# Designing a minibinder against ribosomal protein uL22

The target is large ribosomal subunit protein uL22 from Chloroflexota.

Target sequence: MPTKAIFKNIRVSHKRIQLLANMVKGKNVNDALDILKFYPSPSAQHVYKAVKSAASNAENNDMLNPNRLVISTIFANKGLTIKRFKPMARGRAGRVSKFSSHLTVIVDEEA

Starting binder sequence: DDEDEDEDDEVAQLIAQLILLLRRGDDEEEVLRIARKILKHENAKRKVKEVVRRYMKQGKLSPEMVRIIRAVLKEVD

The two are predicted to dock like this:
């Protein structure tokens, strides 16, 4: 029985989150958590939290064995992008953009 | 002809393999094999060093893990 977690408004670009998602897609949840914990990117922590939340939901709500969970689906969608100007900033030219992404993780019990 | 995006994904997959092998902590030969593959890529030394550094910070290093980490750091040099 698949269990979902959705994390909204992650302040990481869609491209970066999707790379991390692809890295762990289809893997056992315990393996994925270890990969994300030690991967040399600060953005991996966001994916780690989402996977852990989906696994905890599966264990607590659906009574699934956490050692048998796999990541069946993981993907990112673009969220809201907010563009800010820093007025009178002569040392910088251009806008500051705040990217956000939504991350969906679905875990399922392996056959 | 443009391979930059593919190279980033390939390195990410190899780093994921390295992390899982280090978690097992019992197969120095396979760890070194994967580490050598990663080191063929530009800017890979820093990433390998950071993975190793994060494992060192856990503080629970068996004699086998210490040996493996030393071997990996020797490959980085």
């Amino acid at each position: 029985m698949p269990t979902k977690a959705i994390f909204k408004n992650i302040r990481v670009s869609h491209k970066r989150i999707q790379l991390l998602a692809n890295m762990v897609k289809g893997k056992n949840v315990n393996d994925a958590l270890d990969i994300l914990k030690f991967y040399p990117s600060p953005s991996a922590q966001h994916v780690y939290k989402a996977v852990k939340s989906a696994a905890s939901n599966a264990e607590n709500n659906d009574m699934l064995n956490p050692n048998r969970l796999v990541i069946s689906t993981i993907f990112a969608n673009k969220g809201l992008t907010i563009k800010r100007f820093k007025p009178m900033a002569r040392g910088r030219a251009g806008r500051v953009s705040k990217f956000s992404s939504h991350l969906t993780v679905i875990v399922d019990e392996e056959a | 002809d443009d391979e930059d995006e593919d190279e980033d994904d390939e390195v990410a997959q190899l780093i994921a393999q390295l992390i899982l092998l280090l978690r097992r902590g019992d197969d120095e030969e396979e760890v070194l094999r994967i580490a050598r593959k990663i080191l063929k890529h530009e800017n890979a030394k820093r990433k390998v060093k950071e993975v190793v550094r994060r494992y060192m910070k856990q503080g629970k290093l068996s004699p086998e893990m210490v040996r493996i980490i030393r071997a990996v750091l020797k490959e980085v040099d």

All structures and binding effects here are computed, not measured.

## Round 1

Q: The binder's Tyr55, in helix 3, rests against the target's Phe38. What does Tyr55Met do?

A: Computed binding goes up, and this becomes the running best. Met55 keeps the Phe38 contact, while the binder's Glu5, Gln13 and Gln58 gain contacts of their own. A flexible, nonpolar side chain may fit the ring more comfortably than tyrosine does.

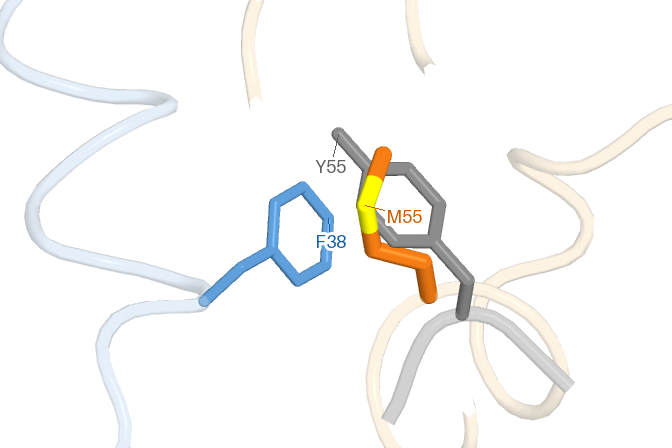
Tyr55Met beside Phe38, with the old side chain in gray, the new one in orange and target residues in blue. Each close-up shows one of several predicted models, with close polar atoms joined by dashes; the discussion ignores those that don't recur across predictions.

## Round 2

Q: The binder's Ile19 touches the target's Ile35 and Phe38, Leu20 touches Asp31 and Ile35, Arg23 pairs with Asp31 and Asp34, and Arg54 meets Phe38 and the Tyr39 backbone. What about Ile19Val/Leu20Met/Arg23Lys/Arg54Tyr?

A: Predicted affinity is much lower, so the running best stands. The binder shifts, Val19 only grazes the target, and Tyr54 hydrogen-bonds to Asp34 instead of Tyr39. Lys23 keeps both salt bridges, so poorer packing is the likelier problem.

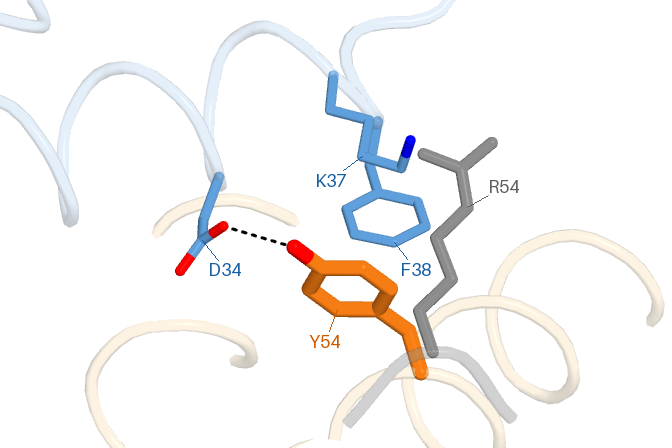
Arg54Tyr near the target's Asp34, Lys37 and Phe38, with the old binder overlaid on the new pose.

## Round 3

Q: The binder's Ala12 touches the target's Leu19, Met23 and Tyr39, and Lys47 touches Pro40, while Asp6 and Lys40 have no lasting contact. How does Asp6Leu/Ala12Asn/Lys40Arg/Lys47Met fare?

A: It is expected to enhance affinity, and all four changes carry forward. Leu6 settles against the target's Arg16, Leu19, Leu20 and Tyr39. Asn12 hydrogen-bonds to Tyr39, Met47 covers Tyr39 and Pro40, and Arg40 stays out of contact. Enclosing Tyr39 more fully plausibly helps, though no one change can take the credit.

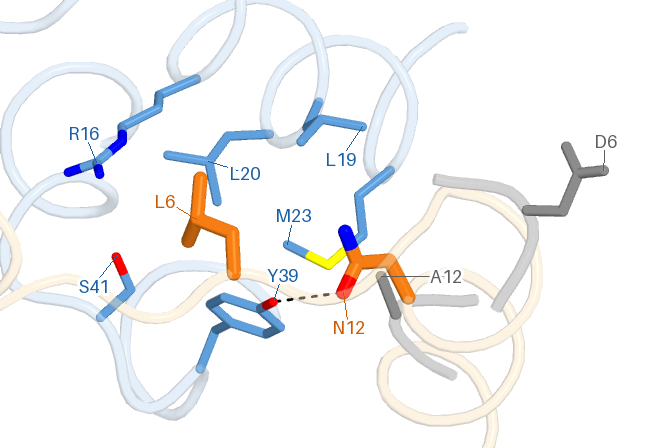
Ala12Asn and Asp6Leu among the target's Arg16, Leu19, Leu20, Met23 and Tyr39.

## Round 4

Q: The binder's Ala16, in helix 1, sits against the target's Met23 and Ile35. What happens with Ala16Gln?

A: This is predicted to destabilize the complex greatly, and it is dropped. Gln16 adds hydrogen bonds to Lys27 and the Met23 backbone, but the binder's Leu6 loses most of its contacts. The site probably has little room, and new hydrogen bonds cannot make up for a poor fit.

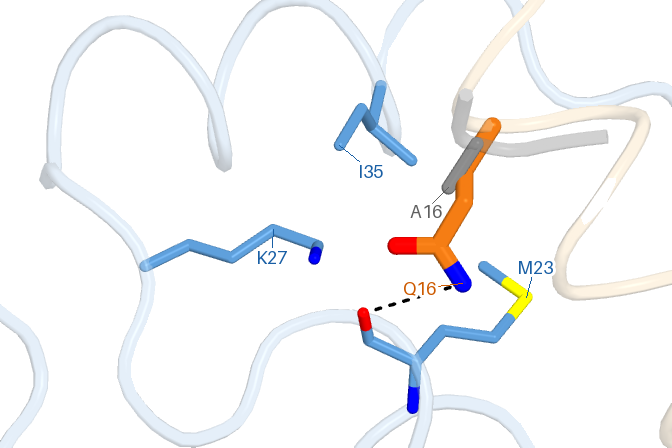
Ala16Gln with the target's Met23, Lys27 and Ile35.

## Round 5

Q: The binder's Asp4 hydrogen-bonds to the target's Ser41 and Ser43, Arg23 pairs with Asp31 and Asp34, Glu50 touches Pro40, and Met55 touches Phe38. What does Asp4Leu/Arg23Tyr/Glu50Leu/Met55Asn do?

A: Computed binding goes down sharply, and none is kept. Leu4 and Leu50 both touch Pro40, but Tyr23 forms no salt bridges and Asn55 hardly reaches Phe38. Those two losses are the likeliest causes.

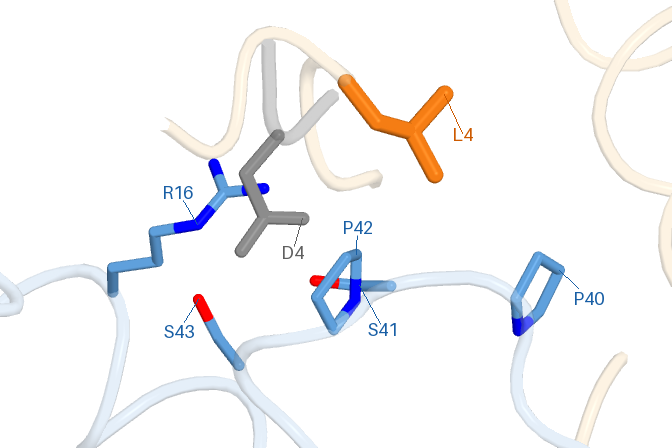
Asp4Leu near the target's Arg16, Pro40, Ser41 and Ser43.

## Round 6

Q: The binder's Asp9 and Gln13 hydrogen-bond to the target's Asn22, and Gln13 also to Lys27. Asn12 touches Met23 and Tyr39, and Met47 touches Tyr39 and Pro40. What about Asp9Phe/Asn12Gln/Gln13Ile/Met47Trp?

A: The set is predicted to be harmful and is left behind. Phe9 and Ile13 make no lasting contact, Gln12 keeps only Tyr39, and Trp47 keeps only Pro40. The polar edge at Asn22 and Lys27 seems to need partners that can hydrogen-bond.

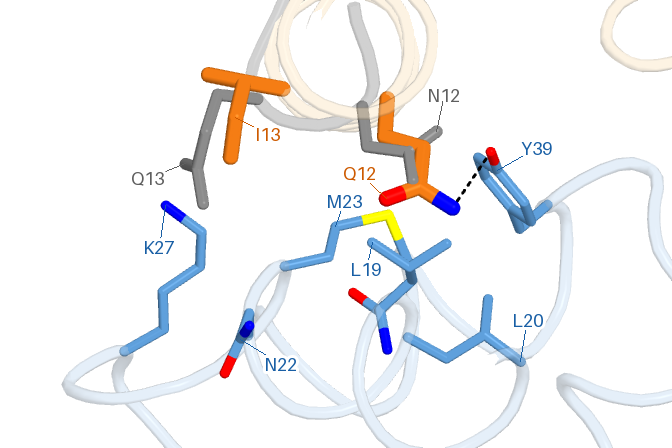
Asn12Gln and Gln13Ile near the target's Asn22, Met23, Lys27 and Tyr39.

## Round 7

Q: The binder's Gln58 lies against the target's Lys37 and Phe38. What does Gln58Asp do?

A: Predicted affinity is about the same, and Gln58 stays. Asp58 forms a salt bridge with Lys37 and still touches Phe38. The charge pair may only repay the cost of pulling both groups away from water.

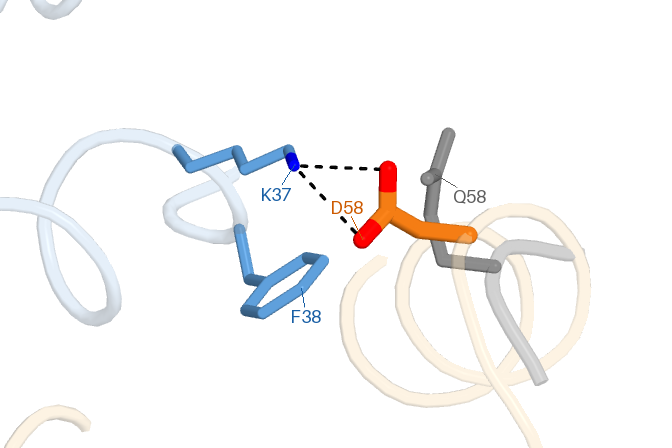
Gln58Asp beside the target's Lys37 and Phe38.

## Round 8

Q: In the binder's N-terminal loop, Asp1 grazes the target's Arg16, Asp4 hydrogen-bonds to Ser41 and Ser43, and Glu7 grazes Leu19 and Tyr39. In helix 3, Glu50 touches Pro40. How does Asp1Ser/Asp4Glu/Glu7Ala/Glu50Met fare?

A: It is predicted to stabilize the complex and becomes the running best. Ser1 still grazes Arg16 and Glu4 loses the serine contacts, but the Ala7 backbone hydrogen-bonds to Tyr39 and Met50 rests on Pro40. Methionine probably suits the nonpolar proline ring better than glutamate, though its effect is not isolated.

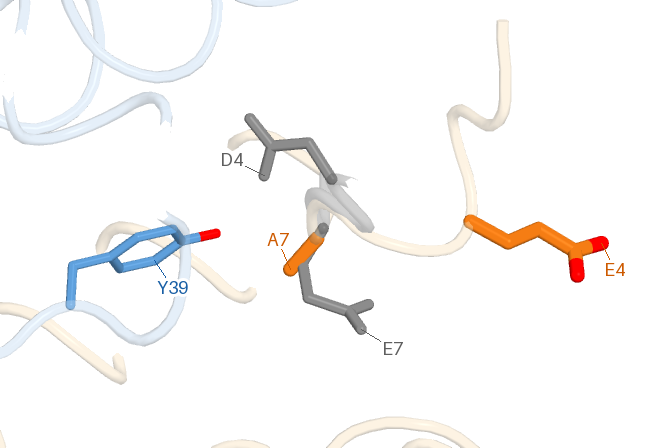
Asp4Glu and Glu7Ala with the target's Tyr39, the old binder overlaid on the new pose.

## Round 9

Q: The binder's Leu20 lies against the target's Asp31 and Ile35. What happens with Leu20Ser?

A: Predicted affinity is lower, so leucine stays. Ser20 only brushes Ile35. Serine is presumably too short and polar to cover this hydrophobic side chain.

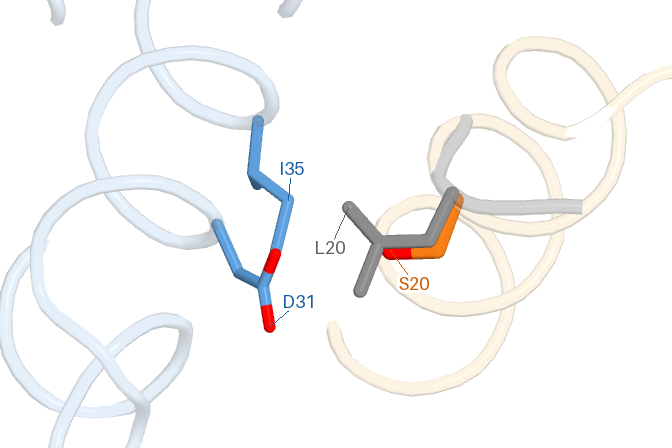
Leu20Ser with the target's Asp31 and Ile35.

## Round 10

Q: The binder's Asp2 grazes the target's Arg16, Leu6 fills the patch around Leu19, and Ala7 bonds to Tyr39. Arg54 touches Phe38 and Pro40 and bonds to the Tyr39 backbone. What about Asp2Glu/Leu6Ala/Ala7Glu/Arg54Gln?

A: The set is predicted to be harmless, but brings no gain and is not adopted. Glu2, Ala6 and Glu7 lose touch with the target, and Gln54 keeps only Phe38. New contacts from the binder's Glu5 to Lys15 and Asp8 to Leu19 may compensate. Neither Leu6 nor Arg54 appears indispensable.

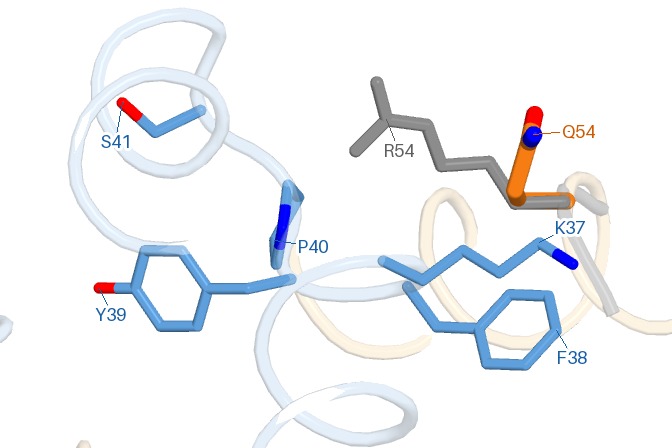
Arg54Gln near the target's Phe38, Tyr39 and Pro40.

## Round 11

Q: The binder's Ile19 touches the target's Ile35 and Phe38, while Met50, Val51 and Arg54 surround Pro40. What does Ile19Met/Met50Asn/Val51Arg/Arg54Pro do?

A: It is expected to reduce affinity greatly and is discarded. No reliable bound arrangement emerges, so contacts cannot explain the result. Proline could disrupt helix 3, and arginine may be too large and charged for position 51.

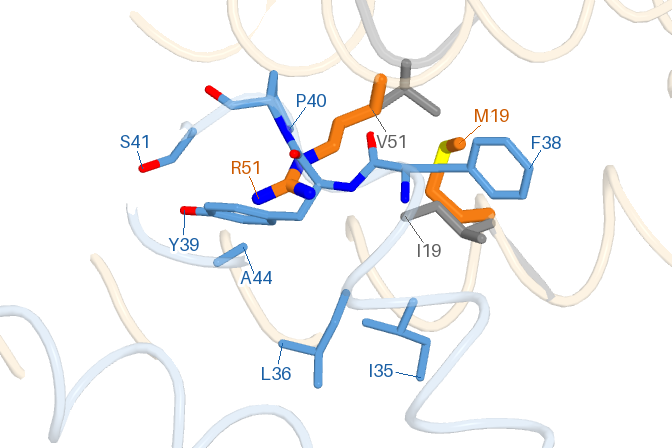
Val51Arg and Ile19Met near the target's Ile35, Phe38, Tyr39 and Pro40, with the variant overlaid on the earlier pose.

## Round 12

Q: The binder's Glu5 pairs with the target's Arg16, Leu6 touches Arg16, Leu19, Leu20 and Tyr39, Ala7 bonds to Tyr39, and Arg23 pairs with Asp31 and Asp34. How does Glu5Lys/Leu6Val/Ala7Met/Arg23Lys fare?

A: Computed binding holds about level, and the running best stands. Lys5 gives up the salt bridge, Val6 keeps most of the packing, and Met7 retains the backbone hydrogen bond. Lys23 still pairs with Asp34, suggesting that either positive residue can serve here.

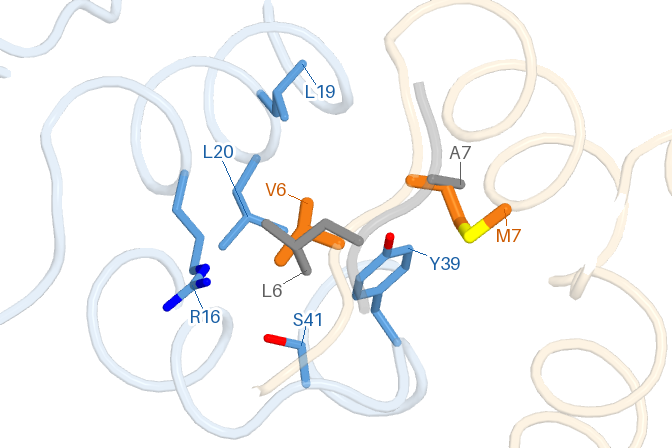
Leu6Val and Ala7Met near the target's Arg16, Leu19, Leu20 and Tyr39.

## Round 13

Q: The binder's Ser1 grazes the target's Arg16, Asp9 bonds to Asn22, Arg23 pairs with Asp31 and Asp34, and Arg54 spans Phe38 to Pro40. What about Ser1Val/Asp9Asn/Arg23Tyr/Arg54Glu?

A: These changes are predicted to be very harmful and are set aside. Val1 and Asn9 behave much like their predecessors, but Tyr23 loses both salt bridges and Glu54 touches only Phe38. Since Gln54 was tolerated with that same contact, suspicion falls on the charge lost at 23 or reversed at 54.

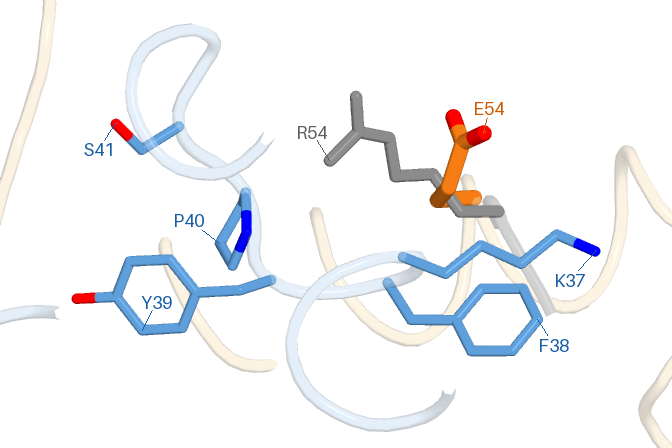
Arg54Glu near the target's Lys37, Phe38, Tyr39 and Pro40.

## Round 14

Q: The binder's Glu5 pairs with the target's Arg16, Asp8 grazes Leu19, Ala16 sits against Met23 and Ile35, and Gln58 meets Lys37 and Phe38. What does Glu5Asn/Asp8Asn/Ala16Asp/Gln58Asn do?

A: Predicted affinity is far lower, and nothing carries forward. The binder finds no dependable placement, leaving no contacts to interpret. Asp16 is the main suspect, since it would put a charge in the nonpolar site that did not tolerate glutamine.

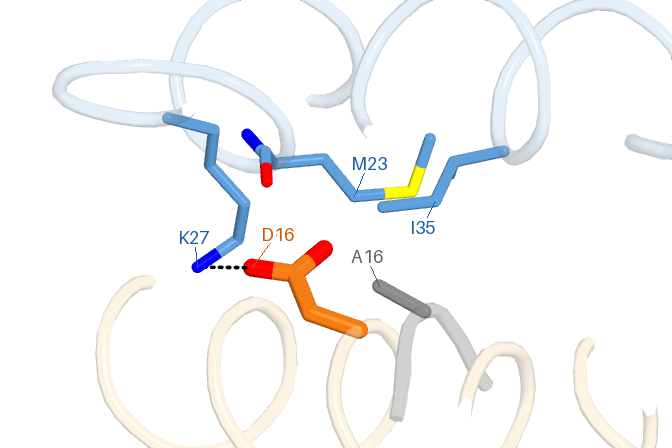
Ala16Asp with the target's Met23, Lys27 and Ile35.

## Round 15

Q: The binder's Asp2 just brushes the target's Arg16. What happens with Asp2Asn?

A: Computed binding is essentially unchanged, and Asp2 stays. Asn2 has no lasting contact, while the binder's Glu4 gains hydrogen bonds to Ser41 and Ser43. This end of the loop seems to matter little.

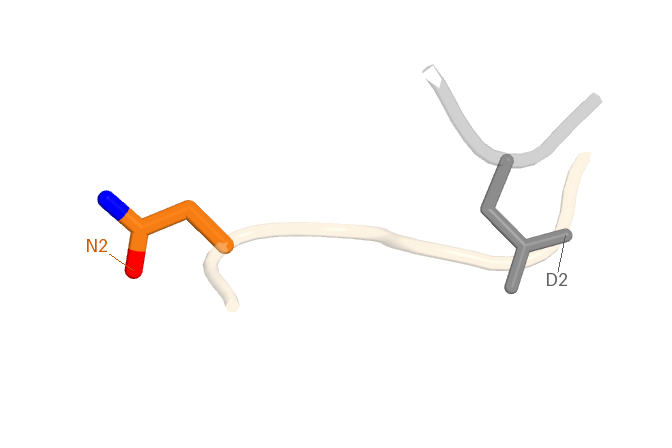
Asp2Asn, with the old binder overlaid on the new pose and no target residue near enough to draw.

## Round 16

Q: The binder's Glu3 has no lasting contact, Leu20 touches the target's Asp31 and Ile35, Gln58 meets Lys37 and Phe38, and Lys60 touches Phe38. How does Glu3Asn/Leu20Ala/Gln58Val/Lys60Glu fare?

A: It is expected to reduce affinity and is not kept. Asn3 stays out of contact, and Val58 and Glu60 touch only Phe38. Ala20 loses its contacts, and the neighboring Arg23 lets go of Asp31. As with Leu20Ser, a short side chain at 20 probably leaves Ile35 poorly covered.

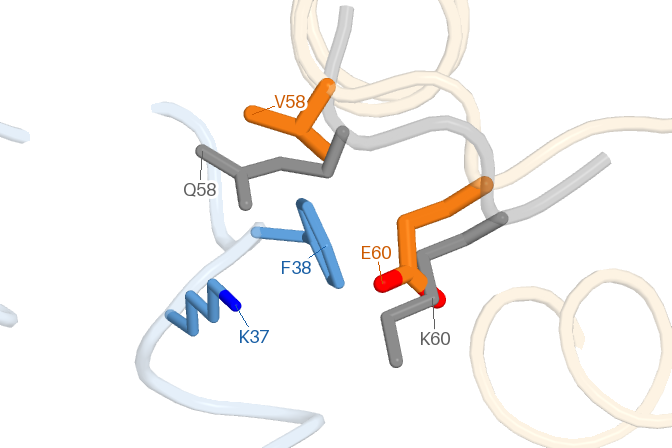
Gln58Val and Lys60Glu beside the target's Lys37 and Phe38.

## Round 17

Q: The binder's Gln13 bonds to the target's Asn22 and Lys27, Leu20 touches Asp31 and Ile35, Arg23 pairs with Asp31 and Asp34, and Arg54 spans Phe38 to Pro40. What about Gln13Pro/Leu20Arg/Arg23Gln/Arg54Tyr?

A: Computed binding goes down steeply, so the running best stands. The modelled placement is too uncertain to yield contacts. Proline in helix 1, a charge against Ile35 and the loss of charge at 23 could all contribute.

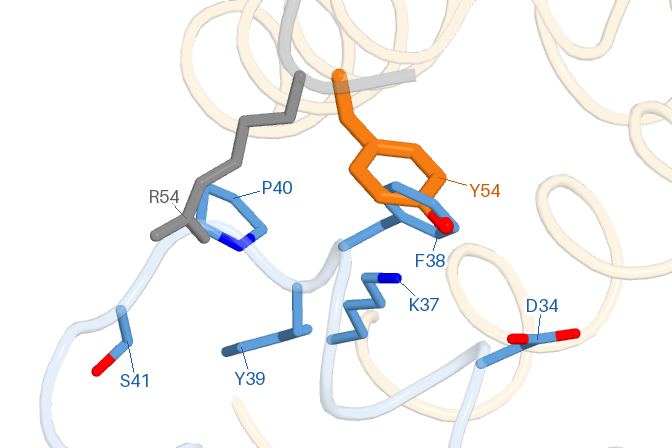
Arg54Tyr near the target's Asp34, Lys37, Phe38 and Tyr39, with the variant overlaid on the earlier pose.

## Round 18

Q: The binder's Asp9, Asn12 and Gln13 hydrogen-bond to the target's Asn22, Tyr39 and Lys27, and Arg23 pairs with Asp31 and Asp34. What does Asp9Trp/Asn12Val/Gln13Trp/Arg23Asn do?

A: It is predicted to destabilize the complex severely and is dropped. Trp9 touches Leu19, Val12 packs against Leu19, Met23 and Tyr39, and Trp13 makes only glancing contact. Asn23 has a hydrogen bond to Asp34 in place of the salt bridges. The nonpolar contacts apparently cannot replace the lost polar ones.

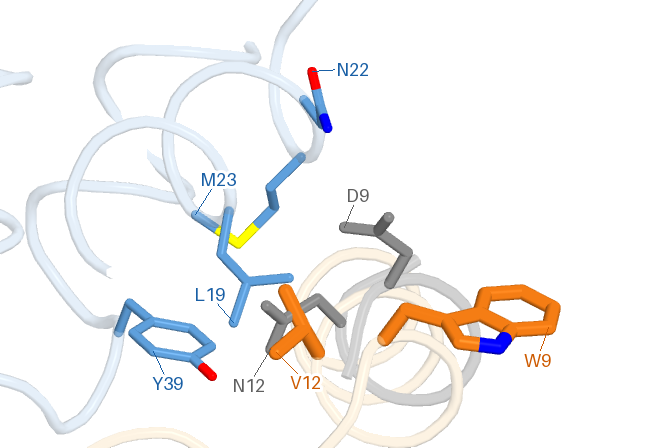
Asn12Val and Asp9Trp near the target's Leu19, Asn22, Met23 and Tyr39.

## The best design

The overall best comes from round 8 and includes the changes from rounds 1 and 3. Its predicted affinity is much higher than the starting binder's, and its interface is modelled with confidence.

Final binder sequence: SDEEELADDEVNQLIAQLILLLRRGDDEEEVLRIARKILRHENAKRMVKMVVRRMMKQGKLSPEMVRIIRAVLKEVD

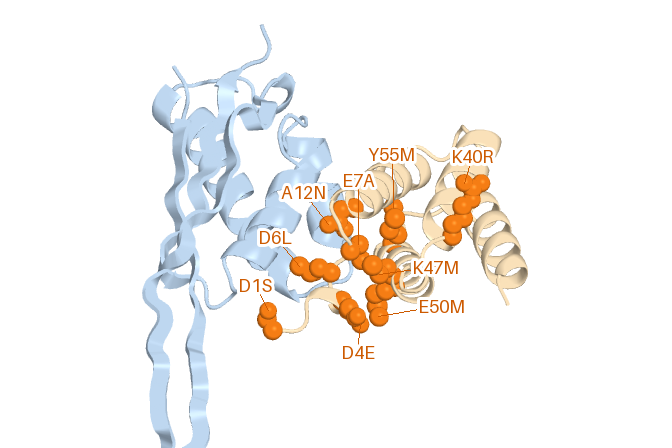
The final complex, with the target in pale blue, the binder in pale orange and side chains that differ from the start as orange spheres.

## What uL22 wants from a binder

The predictions favor close, nonpolar packing over the target's Met23, Ile35, Phe38, Tyr39 and Pro40. On binder helix 1, that means small Ala16 and larger hydrophobic side chains such as Ile15, Ile19 and Leu20. On helix 3, it means Met47, Met50 and Val51 around Pro40, and Met55 against Phe38. Single changes directly support the choices at 16, 20 and 55, while the others are less certain.

Around this core, the predictions favor a positive residue at binder position 23, facing the target's Asp31 and Asp34. They also favor hydrogen-bonding side chains at 9, 12 and 13 for Asn22, Tyr39 and Lys27. The N-terminal loop is more forgiving, position 58 accepts glutamine or aspartate, and position 54 accepts arginine or, in one combination, glutamine.

The predictions argue against a larger polar residue at 16 or a short one at 20. With less certainty, they also argue against a neutral residue at 23, hydrophobic replacements at 9 and 13, and proline within the contacting helices.